The target is a dinitrogenase iron-molybdenum cofactor biosynthesis domain-containing protein from Eubacteriales.

Target sequence: MLYKIAVASSDGKVINQHFGRTETFYISEVNDNRSYHLLEERRIRAICMGGEHDASALNTIADKLADCKYVLVSQIGPGAEYVLNQKGVTVLVIRDYFDNAIQKLMEYDEKVNFIY

Starting minibinder: GKPLIFKDPKADEMARNIARIFFPEESGDEGLKKLEELGFDENMTLEEVKKKALEALDKSDDPRAKRYRRNVEFAYYKYANN

Backbone model:
């Protein structure tokens, strides 16, 4: 098992959700950088309470995603991104179809890890 | 004013993605307006949009610039190799 990717999606087809407003992340597992499969739909409470970013709530949500190498969202605030990065999670901001985005990410991951 | 719209469709999608990276608290239209203030314009190609974004990050003292660069490069990879 190489790594997991969390995708913020409202329908499981398009990466279309702001990190703080999504209630569901679709978790996929990359097997060998050439294939992946959907593991689960992980329900996570949306962060927006009165428009504030609560550090405690961010930590709790980030802990629930800490097993993922990547989180794909259409948008994310810098506070949430920072907390995820501190837990070893790389955030990528993209809007695309689910399959295309994961295919491109697997290719990109190989290139980045080969160089480093 | 009206939001910036690029003649090259891939450049337009890339610029919209950059706006979400650079200005995540702004609406899409306001993010594009801020890109225009940085010197982005409707005639730029996908390559020029990427170059402009990376140049802006190279000039920035923002500690988030490394993460933004990674995101710009991933978005470019996607739009260039689609």
């Amino acid at each position: 098992m190489l790594y997991k990717i969390a995708v913020a999606s409202s329908d499981g087809k398009v990466i279309n959700q702001h990190f703080g407003r999504t209630e569901t992340f679709y978790i996929s597992e990359v097997n060998d950088n050439r294939s992946y499969h959907l593991l689960e739909e992980r329900r996570i409470r949306a962060i927006c309470m009165g428009g504030e970013h609560d550090a405690s709530a961010l930590n709790t949500i980030a802990d629930k995603l800490a097993d993922c190498k990547y989180v794909l969202v259409s948008q994310i605030g810098p506070g949430a991104e920072y907390v995820l990065n501190q837990k070893g999670v790389t955030v990528l901001v993209i809007r695309d179809y689910f399959d295309n985005a994961i295919q491109k990410l697997m290719e990109y991951d190989e290139k980045v890890n080969f160089i480093y | 004013g009206k939001p910036l719209i690029f003649k090259d469709p891939k450049a337009d999608e890339m610029a919209r993605n950059i706006a979400r990276i650079f200005f995540p608290e702004e609406s899409g239209d306001e993010g594009l307006k801020k890109l225009e203030e940085l010197g982005f314009d409707e005639n730029m190609t996908l390559e020029e949009v990427k170059k402009k974004a990376l140049e802006a990050l190279d000039k920035s003292d923002d500690p988030r610039a490394k993460r933004y660069r990674r995101n710009v490069e991933f978005a470019y990879y996607k739009y260039a190799n689609n």

All structures and outcomes here are computed predictions, not laboratory measurements.

Round 1. Binder residue E25 grazes target P78, and binder R64 rests against it. What follows from E to D at position 25 with R to K at position 64?

Prediction: The pair is strongly deleterious, leaving no reliable complex. Both substitutions keep their charge, so reach or shape may matter, but their effects cannot be separated. The start remains the working design.

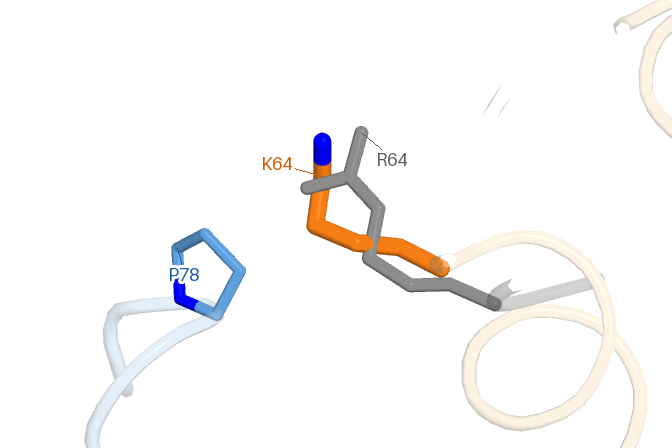
R to K at position 64 near target P78, with the old side chain gray, the new one orange and the target blue. In every panel, a dashed line is a polar contact in that particular model; the discussion ignores those that don't recur across predictions.

Round 2. The binder's terminal N82 only brushes target K104. How does N to M at position 82 fare?

Prediction: It badly underperforms in silico and is dropped. The binder has no convincing placement, which so faint a contact does not explain.

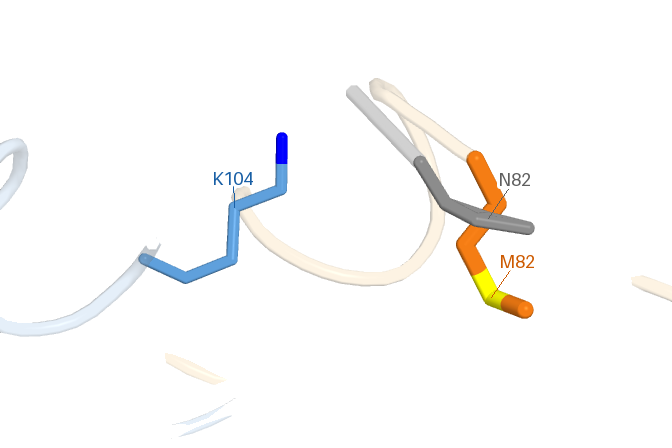
N to M at position 82, near target K104.

Round 3. In binder helix 4, K78 lies against target I94 and forms a salt bridge with target D96. What does K to F at position 78 do?

Prediction: The substitution is neutral and is not kept. The ring touches target I94, D96, A101 and K104, so broader packing may offset the lost salt bridge.

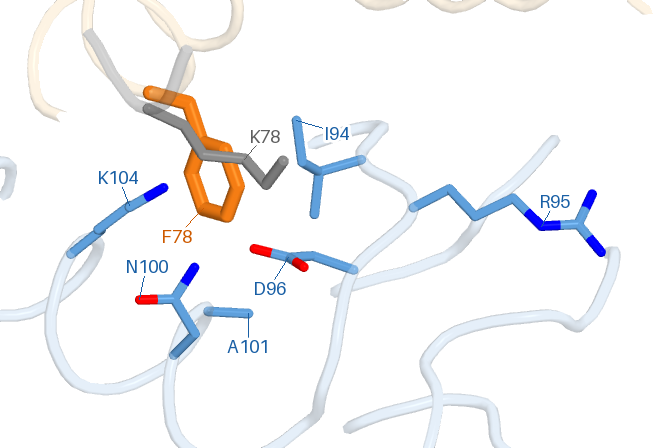
K to F at position 78, among target I94, D96, A101 and K104.

Round 4. Binder R67 pairs with target E81 and hydrogen-bonds to target N85, while binder Y68 skims that same glutamate. What about R to Y at position 67 with Y to K at position 68?

Prediction: The pair is predicted to improve binding and enters the working design. Y67 lies along target E81, Y82 and N85 and hydrogen-bonds to target Q86, while K68 finds no lasting contact. The ring's fit against this target helix is a plausible cause, though neither substitution is tested alone.

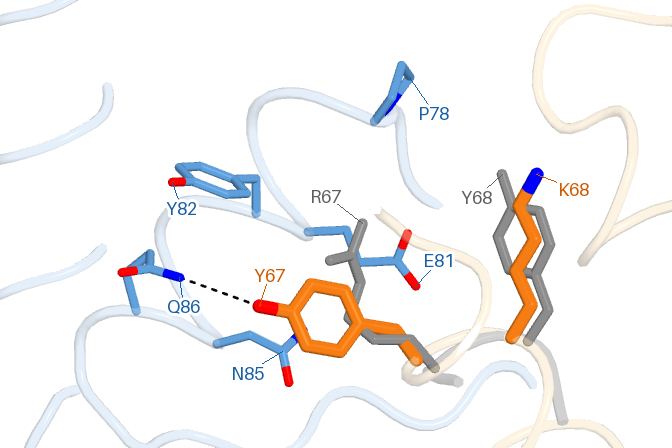
R to Y at position 67 and Y to K at position 68, near target E81, Y82, N85 and Q86.

Round 5. Binder F74 nestles among target L92, I94, L105 and Y108, and binder E73 just reaches that tyrosine. What comes of E to Y at position 73 with F to K at position 74?

Prediction: The variant is far inferior by the score, lacks a dependable pose and is discarded. Burying a charge in a hydrophobic patch is probably costly, although position 73 may contribute.

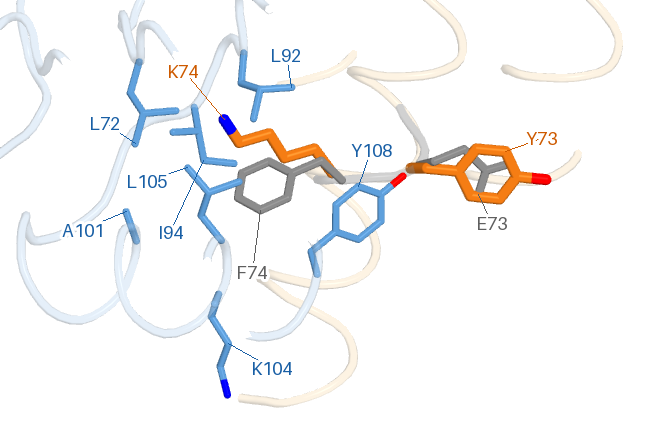
E to Y at position 73 and F to K at position 74, overlaid on the earlier pose near target L92, I94, L105 and Y108.

Round 6. In binder helix 1, N17 touches target I94 and hydrogen-bonds to the backbone of target V93, which binder I21 also contacts. Binder K78 pairs with target D96. How do N to Y at position 17, I to V at position 21 and K to F at position 78 combine?

Prediction: They are predicted to weaken binding and are not kept. Y17 and V21 still contact target V93, but the salt bridge goes, and binder Y77 and N81 lose hold of target K104. A loosened end of helix 4 may be responsible.

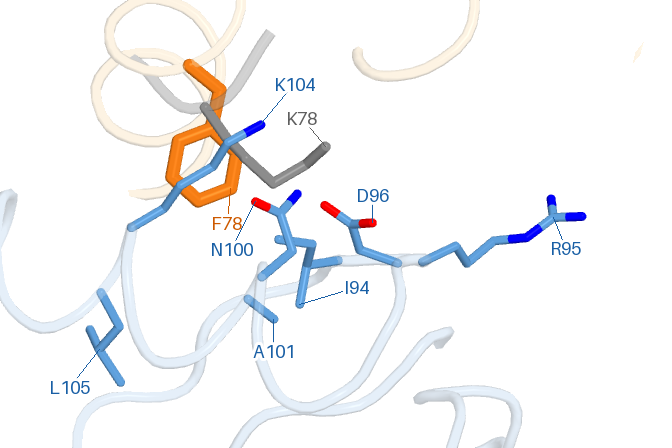
K to F at position 78, near target I94, D96 and K104.

Round 7. In the working design, binder N82 hydrogen-bonds to target N100. What is the effect of N to T at position 82?

Prediction: It is deleterious, so asparagine stays. Threonine makes no persistent contact. Since methionine also underperforms, the amide may suit this position.

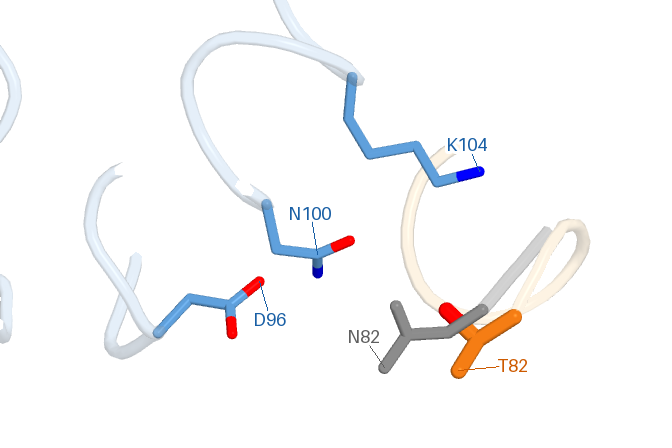
N to T at position 82, near target D96, N100 and K104.

Round 8. Binder Y79 lightly touches target I94 and R95. How does Y to F at position 79 compare?

Prediction: The change is neutral and is not adopted. F79 settles against target I94, and the hydroxyl appears dispensable in this design.

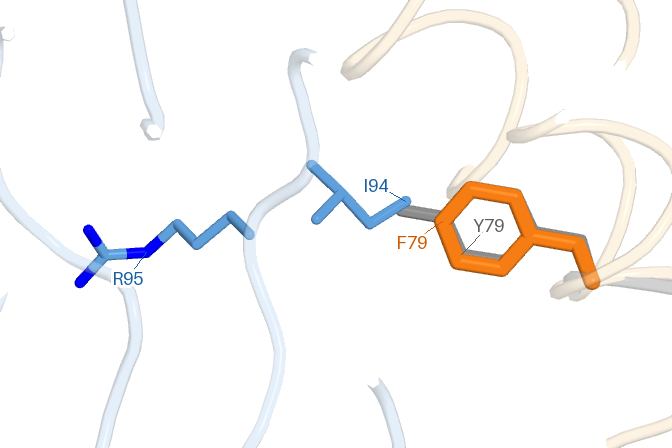
Y to F at position 79, beside target I94 and R95.

Round 9. Binder R20 meets target R95, binder R70 contacts target N85 and T90, and binder F74 fills the hydrophobic patch. What happens with R to F at position 20, R to H at position 70 and F to S at position 74?

Prediction: The set is predicted to impair binding severely and is dropped, with no credible complex. Small, polar serine probably leaves the patch uncovered, but the other substitutions may share the blame.

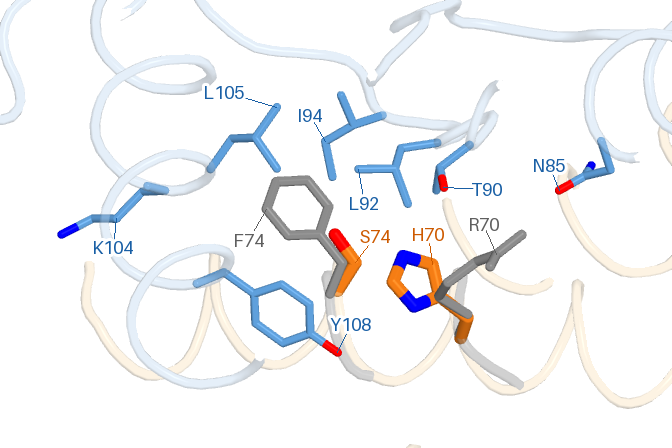
R to H at position 70 and F to S at position 74, overlaid on the earlier pose near target N85, T90, L92 and Y108.

Round 10. Binder N17 bonds to target V93, binder Y67 to target Q86, and binder E73 grazes target Y108. What about N to M at position 17, Y to I at position 67 and E to Y at position 73?

Prediction: The variant greatly underperforms in silico and is set aside, its placement uncertain. Lost side-chain hydrogen bonding could matter, as could added bulk at position 73.

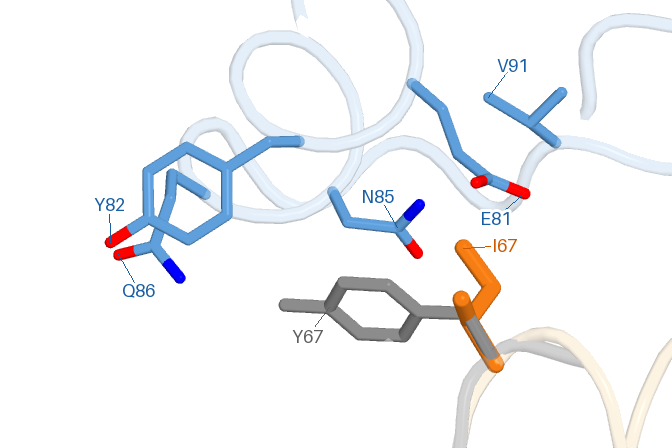
Y to I at position 67, overlaid on the earlier pose near target E81, Y82, N85 and Q86.

Round 11. Binder R70 hydrogen-bonds to target N85 and leans on target T90. What does R to K at position 70 do?

Prediction: It is predicted to strengthen binding greatly and joins the working design. K70 keeps only the T90 contact. Binder R64 gains a salt bridge to target E81, while binder Y67 loses some packing. The slimmer side chain may let helix 4 reseat, though the contacts do not clearly explain so large a gain.

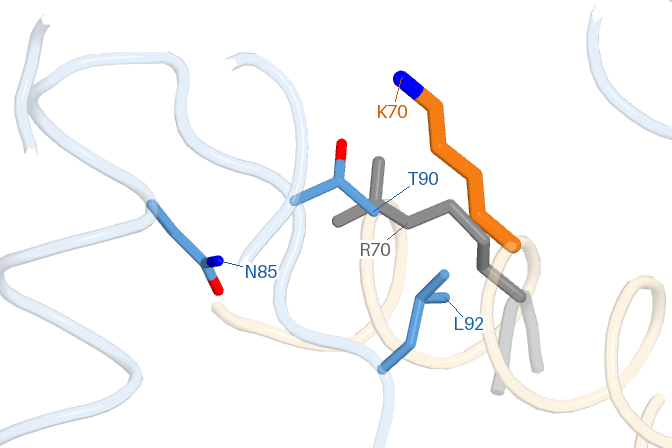
R to K at position 70, near target N85, T90 and L92.

Round 12. Binder E73 now hydrogen-bonds to target Y108, beside the patch holding binder F74. How does E to Y at position 73 fare with F to I at position 74?

Prediction: The pair is strongly deleterious, gives no trustworthy pose and is dropped. Hydrophobicity alone may not replace the ring, but Y73 is also present, and every variant carrying it has fared badly.

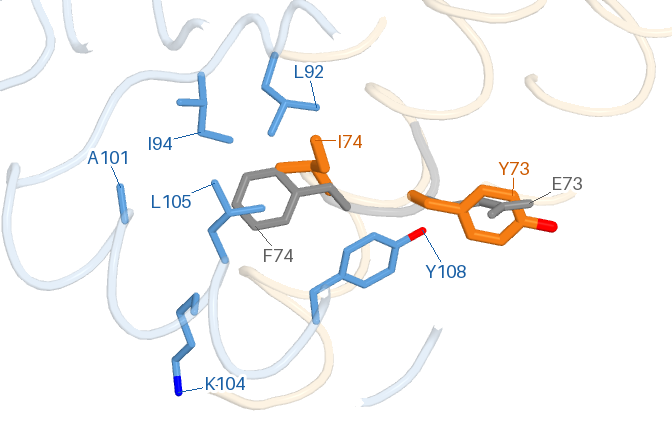
E to Y at position 73 and F to I at position 74, overlaid on the earlier pose near target L92, I94, L105 and Y108.

Round 13. Binder R64 touches target P78 and Y82 and pairs with target E81. What follows from R to K at position 64 alone?

Prediction: It is neutral, and arginine stays. K64 touches only target Y82, but regained hydrogen bonds to target Q86 and N100 may compensate. This points toward position 25 in round 1, although the surrounding design differs.

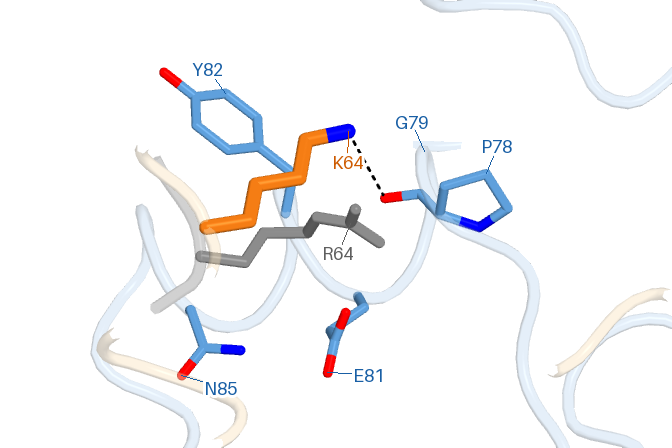
R to K at position 64, near target P78, E81 and Y82.

Round 14. Binder I21 rests on target V93, binder K68 now pairs with target E81, and binder A75 hardly reaches target I94. What results from I to A at position 21, K to L at position 68 and A to L at position 75?

Prediction: The trio outperforms in silico and is carried forward. A21 retains its contact, L68 gives up the salt bridge, and L75 presses against target I94. Fuller hydrophobic cover there may help, though no substitution can be credited individually.

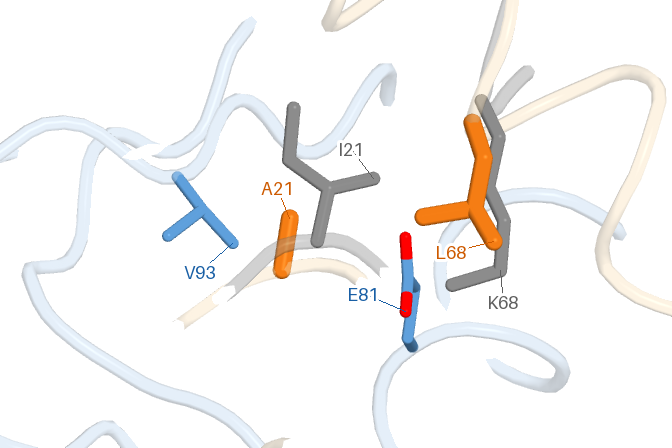
I to A at position 21 and K to L at position 68, near target V93 and E81.

Round 15. Binder K70 skims target T90, L92 and Y108. Binder Y77 lies against target Y108 and K111 and hydrogen-bonds to target E107. What about K to Q at position 70 with Y to V at position 77?

Prediction: The variant is far inferior by the score and is discarded, with no reliable placement. Valine is probably too short to span this target helix, and losing the charge at position 70 may add to the cost.

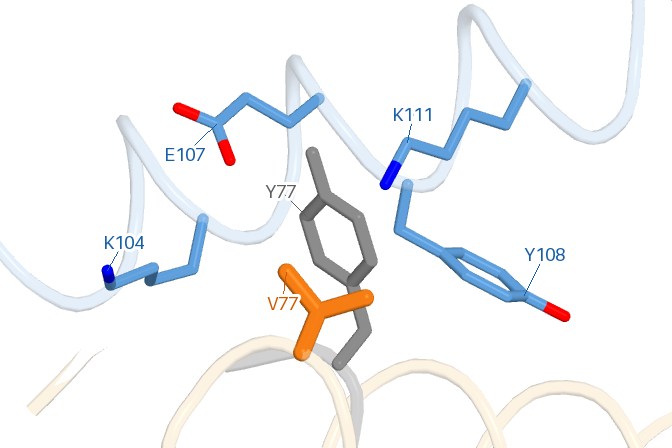
Y to V at position 77, near target E107, Y108 and K111.

Round 16. Binder E73 brushes target Y108, binder Y77 bonds to target E107, and binder K78 to target D96 and N100. How do E to H at position 73, Y to F at position 77 and K to F at position 78 perform?

Prediction: They are predicted to impair binding and are not kept. Both phenylalanines pack against the target, but those polar bonds vanish, as does one from binder Y79 to target D96. Packing apparently cannot repay so much lost bonding.

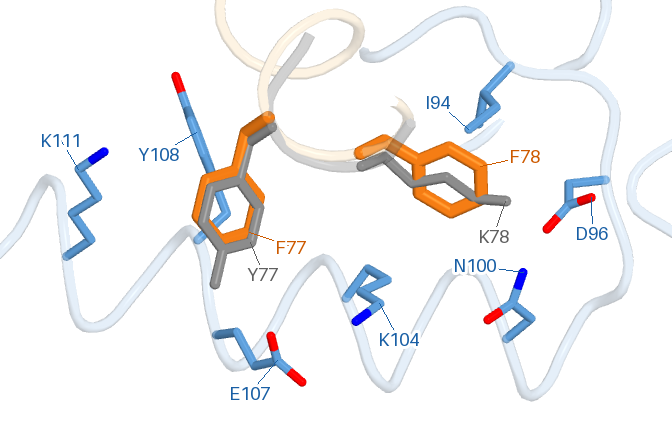
Y to F at position 77 and K to F at position 78, near target D96, N100, E107 and Y108.

Round 17. Binder R64 and K78 form salt bridges with target E81 and D96 respectively, and binder L75 covers target I94. What comes of R to F at position 64, L to F at position 75 and K to E at position 78?

Prediction: The set is strongly deleterious and is dropped, yielding no convincing complex. Each salt bridge has been lost before without penalty, so repulsion between E78 and target D96, or crowding by the rings, seems a likelier cause.

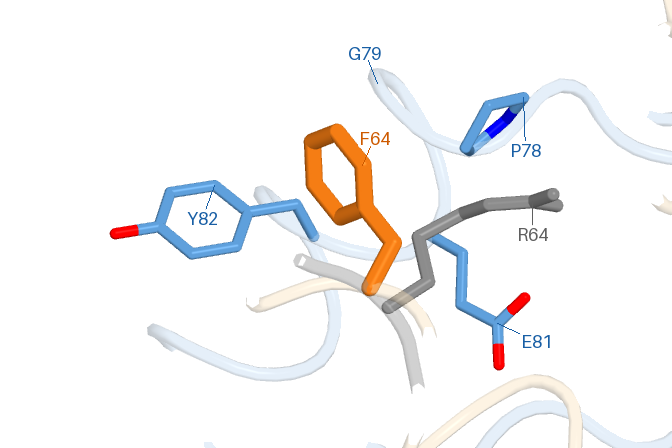
R to F at position 64, near target P78, E81 and Y82.

The best design combines the substitutions of rounds 4, 11 and 14. It is far superior to the start by the score, and its interface is predicted with confidence.

Final sequence: GKPLIFKDPKADEMARNIARAFFPEESGDEGLKKLEELGFDENMTLEEVKKKALEALDKSDDPRAKYLRKNVEFLYYKYANN

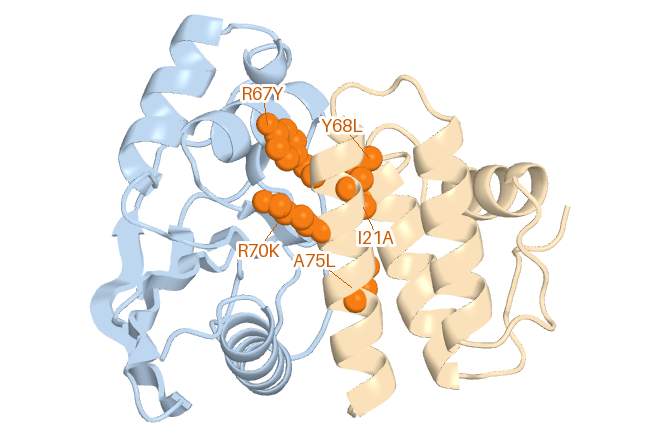
The final complex, with the target pale blue, the binder pale orange and side chains that differ from the start as orange spheres.

The predictions favor a binder whose helix 4 covers the hydrophobic patch of target L92, I94, L105 and Y108, with an aromatic ring at position 74 and leucine at 75. Around this center, the favored design has the binder amides N17 and N71 bonding to the target backbone, and binder Y67 and Y77 combining packing with hydrogen bonds to target Q86 and E107. Single substitutions support lysine over arginine at binder position 70 and asparagine at 82. Binder R64 and K78 complement target E81 and D96, although lysine at 64 and phenylalanine at 78 are each tolerated.

The predictions disfavor methionine or threonine at binder position 82. On the less certain evidence of combined substitutions, they also argue against replacing F74, stripping Y77 of its ring or hydroxyl, shortening E25, and placing tyrosine at 73 or an acid at 78.